Editing a minibinder against a type I restriction enzyme R protein domain

The target was a bacterial type I restriction enzyme R protein N-terminal domain-containing protein, possibly just one domain of it: MPTEADARIVIDQLLREAGRDITNKAQVSTEEPAADGRADYLLKNSRAQPLAVIEAKRFAVDPYSAKEQAKAYAVSLGVPFVLLSNGQEHYF

The starting design was a helical minibinder of 90 residues: SKKELRKMIEKFVKDIFKEIEKKKLSIEQSAKLFFDKRMKLSEKYKGNAEYFDEIMEIANKYIKKKYKKKKDRKLFFLNFLKAIFKYINQ

In silico complex, binder last:
Amino acid sequence: MPTEADARIVIDQLLREAGRDITNKAQVSTEEPAADGRADYLLKNSRAQPLAVIEAKRFAVDPYSAKEQAKAYAVSLGVPFVLLSNGQEHYF
Amino acid sequence: SKKELRKMIEKFVKDIFKEIEKKKLSIEQSAKLFFDKRMKLSEKYKGNAEYFDEIMEIANKYIKKKYKKKKDRKLFFLNFLKAIFKYINQ
């Protein structure tokens, strides 16, 4: 059973429920988790235009701690949405 | 100005939650409405760092006021994400 501490697993499940294969890079881009254990998701429309940045943290980590990094990424990419989650707390 | 932006975002979010209450929308319908209203505003302000600061804080305040249980807030988040996915598939 996935733990509430692994937002990546929860977010992957949410992506699948929404009809997205997490391996479809035209719609979802992921990066290898850094040493801090977080994962980046970049959602794109069918024309590969980026629409949302998602930062996923483990349950024990306040997802709002990723706000400044996710915000900088979203401003750089010009995307309209930033979503932060540790699987239990969510900001958007 | 920063103060004017915050006031605009506060009114924007407040009005959405007033509509949710008036129409007695389900969590699923409410998340869809929240996304639909957010789309135009978020497109307008997508390069604005202060917008992201304010919208996340203010939306969280109103979501927590409406949905006291973490399970309901998770469902609201899930359906907002689903609305994004439906939008990008159109």
């Amino acid at each position: 059973m996935p733990t509430e501490a692994d937002a990546r697993i929860v977010i992957d499940q949410l992506l699948r429920e929404a009809g997205r294969d997490i391996t479809n890079k035209a719609q979802v881009s992921t990066e290898e988790p850094a040493a801090d254990g977080r994962a980046d998701y970049l959602l794109k429309n069918s024309r590969a235009q980026p629409l949302a940045v998602i930062e996923a943290k483990r349950f024990a980590v306040d997802p709002y701690s990723a706000k400044e990094q996710a915000k900088a990424y979203a401003v750089s990419l010009g995307v309209p949405f930033v979503l932060l989650s540790n699987g239990q707390e969510h900001y958007f | 100005s920063k103060k004017e932006l915050r006031k605009m975002i506060e009114k924007f979010v407040k009005d959405i939650f007033k509509e949710i209450e008036k129409k007695k929308l389900s969590i699923e319908q409410s998340a869809k409405l929240f996304f639909d209203k957010r789309m135009k505003l978020s497109e307008k302000y997508k390069g604005n760092a202060e917008y992201f600061d304010e919208i996340m804080e203010i939306a969280n305040k109103y979501i927590k006021k409406k949905y006291k249980k973490k399970k309901d807030r998770k469902l609201f988040f899930l359906n907002f994400l689903k609305a994004i996915f439906k939008y990008i598939n159109q």

The site combined hydrophobic target residues, including L14, L15, F81, L83 and F92, with charged ones such as K67 and K71. The binder covered it with its second, third and fourth helices and its terminal loop. All structures and binding effects described here were computed, and none was measured in a laboratory.

1. Changing K to F at position 64, in the binder's third helix, was predicted to improve binding. The lysine had only grazed target E89, whereas the phenylalanine lay against both E89 and Y91, and binder N60 gained a hydrogen bond to the target F92 backbone. A flat ring probably covered this surface better than a flexible, charged chain. This variant became the current lead.

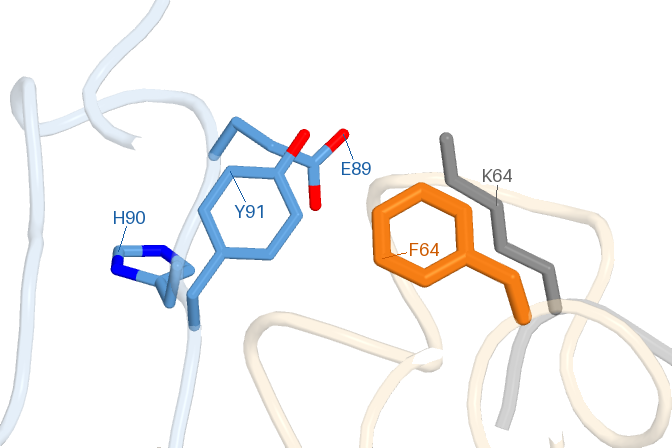
K to F at position 64 beside target E89, H90 and Y91, with the old side chain gray, the new one orange and target residues blue. The close-ups each come from a single predicted structure, whose polar contacts are dashed; the description keeps to bonds found in a majority of the models.

2. With L to F at position 81, in the fourth helix, predicted affinity fell sharply. The leucine had rested on target L15; the ring instead reached I11, L14, L43, I54 and L83, while binder L78 lost touch with target E17 and A18. Despite its wider reach, the ring may have been too bulky to let the helix settle. Leucine stayed.

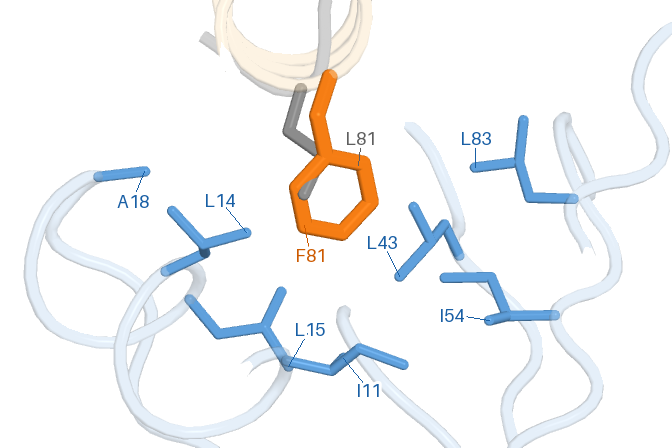
L to F at position 81, among target I11, L14, L15, L43, I54 and L83.

3. The variant with F to K at position 80, also in the fourth helix, was predicted to bind worse. Phenylalanine had nestled against target F81, L83 and F92, and lysine reached only F92. Trading a broad ring for a charged chain probably left this hydrophobic patch poorly covered, and the edit was dropped.

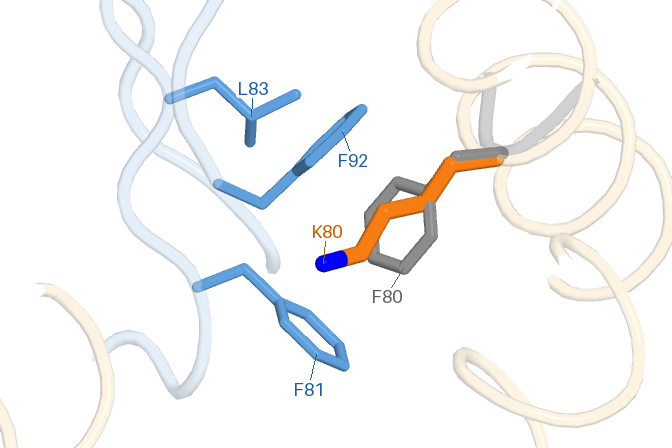
F to K at position 80, with target F81, L83 and F92.

4. Next came F to L at position 52 and E to D at position 57 in the third helix, with F to L at position 76 in the fourth, and the modelled interface improved. Binder L52 kept only target K71 from the ring's broad footprint, and L76 still met target F92. Where E57 had scarcely reached target Y64, D57 hydrogen-bonded to it and formed a salt bridge with target K67. These polar bonds were a plausible source of the gain, but no edit was isolated here. All three were carried into the current lead.

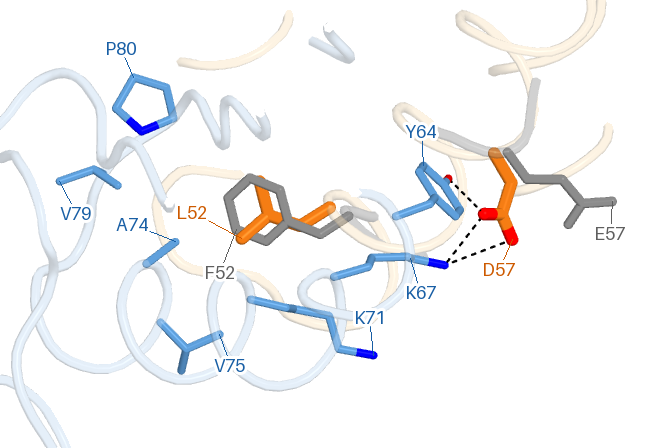
F to L at position 52 and E to D at position 57, near target Y64, K67, K71 and V75.

5. After D to K at position 57, the binder was predicted to bind more weakly. The hydrogen bonds to target Y64 and the salt bridge to target K67 disappeared, and the lysine merely brushed Y64. This suggested that a short acid suited the spot, where a positive charge could not pair with K67. The current lead kept D57.

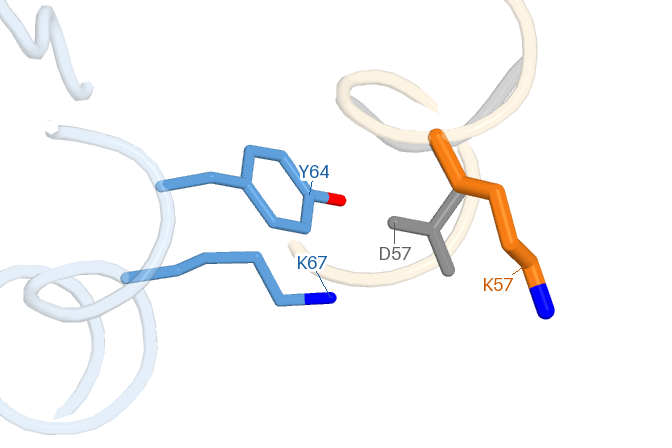
D to K at position 57, beside target Y64 and K67.

6. Predicted affinity fell with F to L at position 80. Like lysine before it, leucine retained target F92 but lost F81 and L83. Since an uncharged replacement also fared worse, the ring's size and shape probably mattered beyond its hydrophobicity. Binder F80 was retained.

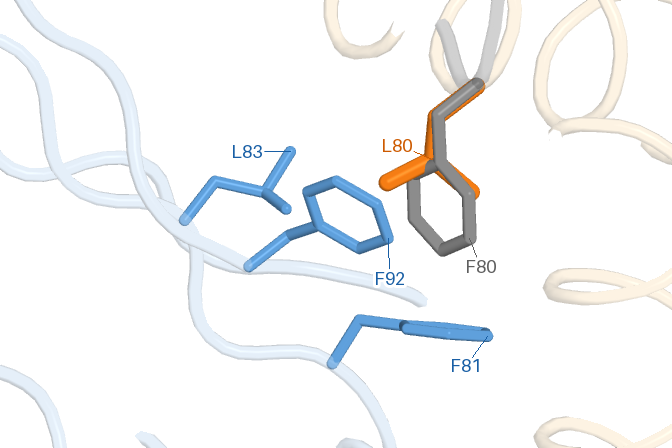
F to L at position 80, with target F81, L83 and F92.

7. A variant combining L to V at position 52, K to Y at position 74 in the fourth helix, and I to Y at position 88 in the terminal loop was predicted to bind worse. Binder V52 added target V82, and Y74 added target L14. Y88 gave up target Q27 and K44 for F81 and hydrogen bonds with S46. Elsewhere, binder F80 lost target L83 and binder R38 lost target F81. Those losses may have outweighed the gains, though no single edit could be blamed, and none was kept.

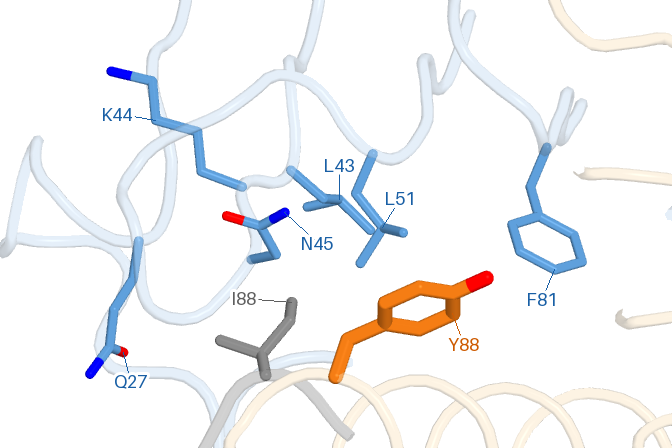
I to Y at position 88, near target Q27, K44, N45, L51 and F81.

8. The modelled interface deteriorated with K to S at position 82, in the fourth helix. Serine still touched target A18, as lysine had, but binder F85 lost target Q27 and V28. The direct contact explained little; serine's weaker preference for helices may have unsettled this stretch. The edit was discarded.

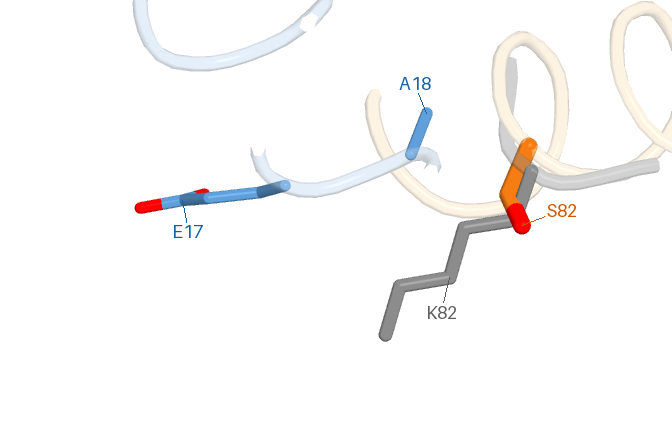
K to S at position 82, beside target E17 and A18.

9. With K to G at position 82, the variant was predicted to bind more weakly than the current lead. Glycine hardly reached target A18, binder F85 again lost target Q27, and binder F80 lost target L83. Both small replacements fitted the idea that a longer, helix-favoring residue supported the nearby packing. Lysine remained.

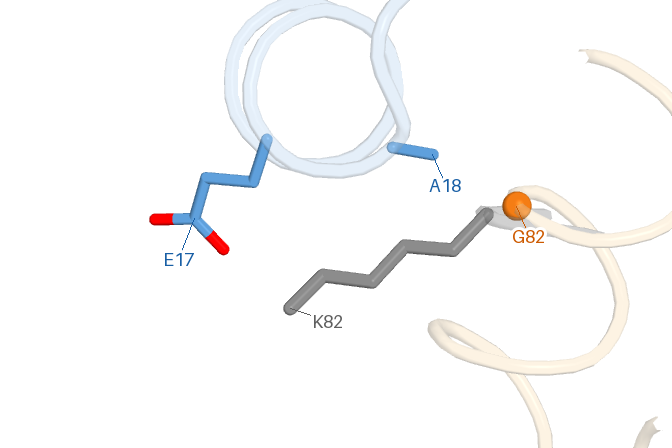
G in place of K at position 82, beside target E17 and A18.

10. Changing M to L at position 39, in the second helix, left predicted affinity about the same. Methionine had touched target L51 and F81, and leucine kept only F81, so the L51 contact apparently contributed little. The current lead kept methionine.

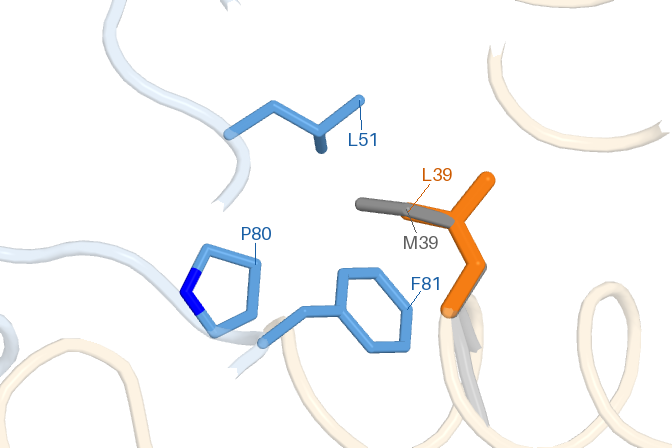
M to L at position 39, with target L51, P80 and F81.

11. The variant with I to E at position 88 was predicted to bind more tightly. Isoleucine had lain against target Q27, K44, N45 and L51; glutamate instead met target R47 and formed a salt bridge with it. A complementary charge seemingly suited this largely polar edge better than a hydrophobic side chain. Binder K74 and L81 also gained contact with target L14. This became the current lead.

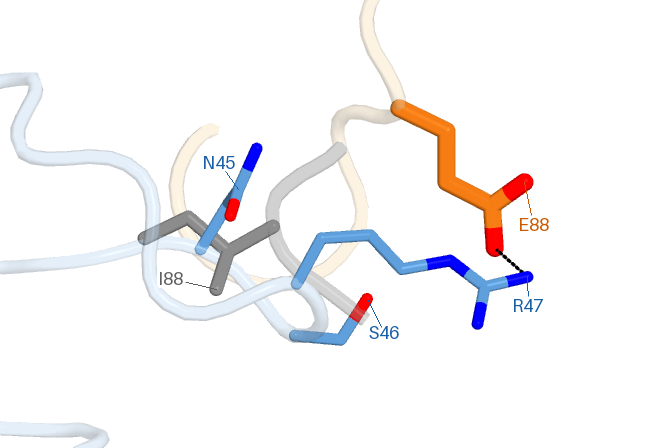
I to E at position 88, with the old binder laid onto the new pose near target N45, S46 and R47.

12. Under M to Q at position 56 in the third helix, together with F to D at positions 77 and 85 in the fourth, the modelled interface deteriorated severely. Binder Q56 made hydrogen bonds to the backbone of target V82 and Y91, but D77 lost target L14 and L83, and D85 lost target G19, Q27 and N45. Replacing so much hydrophobic surface with polar groups, which are costly to bury, probably did the damage. The individual shares were unresolved, and the set was dropped.

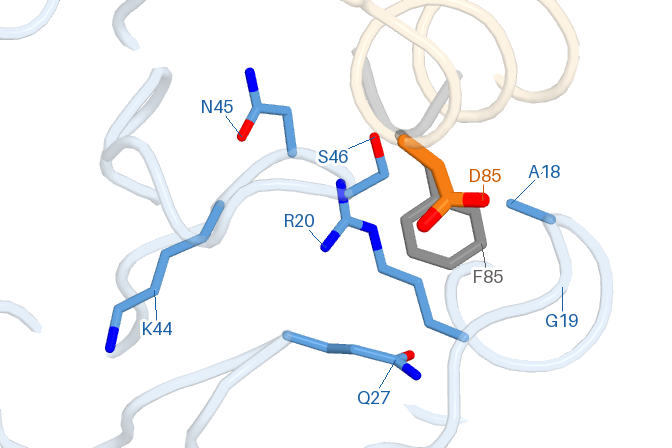
F to D at position 85, near target G19, R20, Q27, N45 and S46.

13. On its own, F to T at position 77 made little difference to predicted binding. Threonine kept target H90 but lost L14, L83 and F92, while binder L81 picked up target L83, perhaps in compensation. The ring thus appeared dispensable, so its removal alone was unlikely to explain the previous variant. The current lead was unchanged.

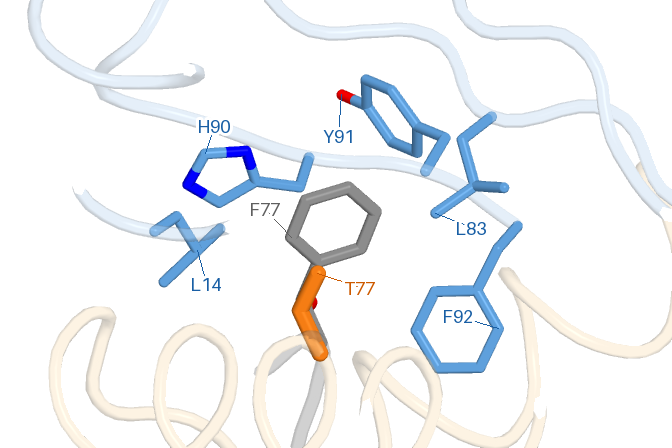
F to T at position 77, with target L14, L83, H90 and F92.

14. Predicted affinity fell when L to F at position 52, F to P at position 77 and E to D at position 88 were combined. The binder's pose shifted, and its F52 added target A74, P80 and F81. P77 lost target L14 and L83, and D88 traded the salt bridge with target R47 for hydrogen bonds with S46. Proline may have disturbed the helix, and aspartate may have been too short to reach R47, but the effects could not be separated. None was carried forward.

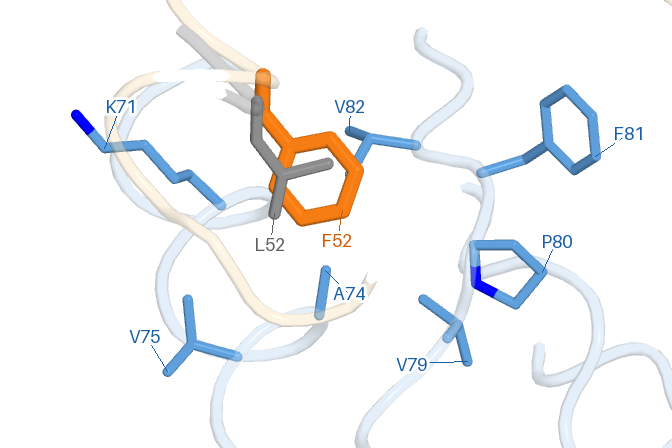
L to F at position 52, near target K71, A74, P80, F81 and V82.

15. With L to I at position 52, the modelled interface was about as good as before. Both side chains rested on target K71 and V82, suggesting that either branched shape fitted. Leucine was kept.

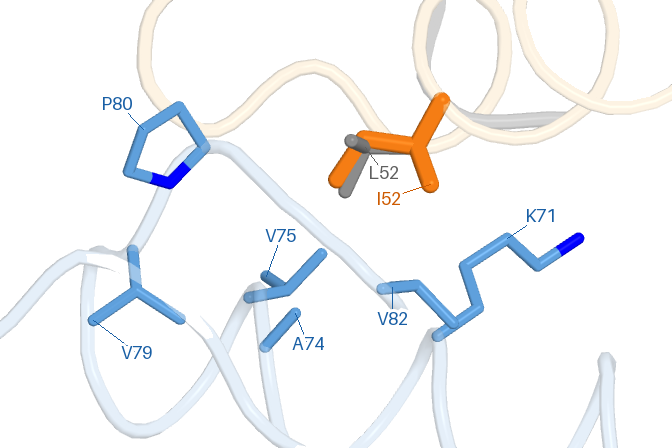
L to I at position 52, near target K71, V75 and V82.

16. Changing A to S at position 49, in the third helix, left predicted affinity essentially level. Both residues only skimmed target K71 and V75, and the added hydroxyl made no hydrogen bond to the target. Alanine stayed.

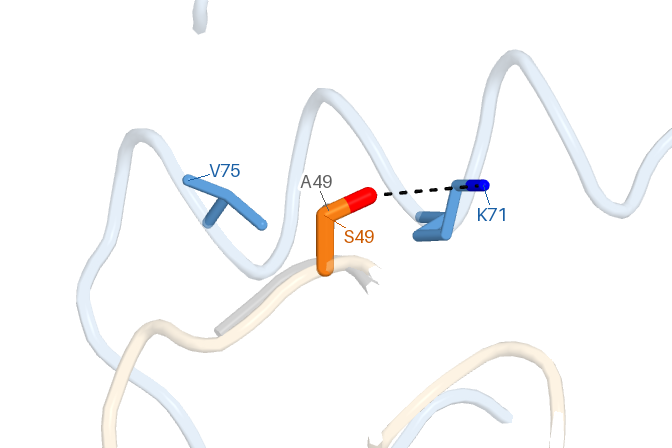
A to S at position 49, beside target K71 and V75.

The best design overall was variant 11, which carried L52, D57, F64, L76 and E88 and was predicted, with a confidently modelled interface, to bind far better than the start: SKKELRKMIEKFVKDIFKEIEKKKLSIEQSAKLFFDKRMKLSEKYKGNAEYLDEIMDIANKYIFKKYKKKKDRKLLFLNFLKAIFKYENQ

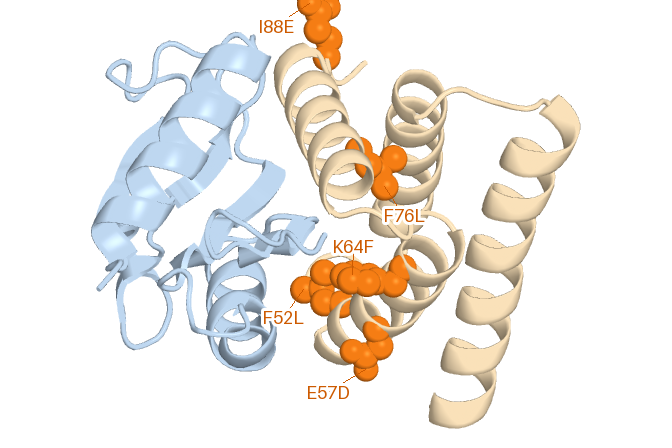
The final complex, with the target pale blue, the binder pale orange and side chains that differ from the start as orange spheres.

For this target, the predictions favored a fitted hydrophobic center with acids at its edges. The center called for phenylalanine at binder position 80, against target F81, L83 and F92, and leucine at 81, against target L14 and L15. Phenylalanine at 64 did well beside target Y91. At the edges, the favored partners were binder D57 for target Y64 and K67, and binder E88 for target R47. Binder M56 and F85 also made broad contacts, though neither was tested alone. There was latitude for leucine at 39, serine at 49, isoleucine at 52 and threonine at 77.

The predictions argued against leucine or lysine at binder position 80, phenylalanine at 81, lysine at 57, serine or glycine at 82, and making 56, 77 and 85 polar together. Fit and charge pairing appeared to be better guides than how much of the target a side chain touched.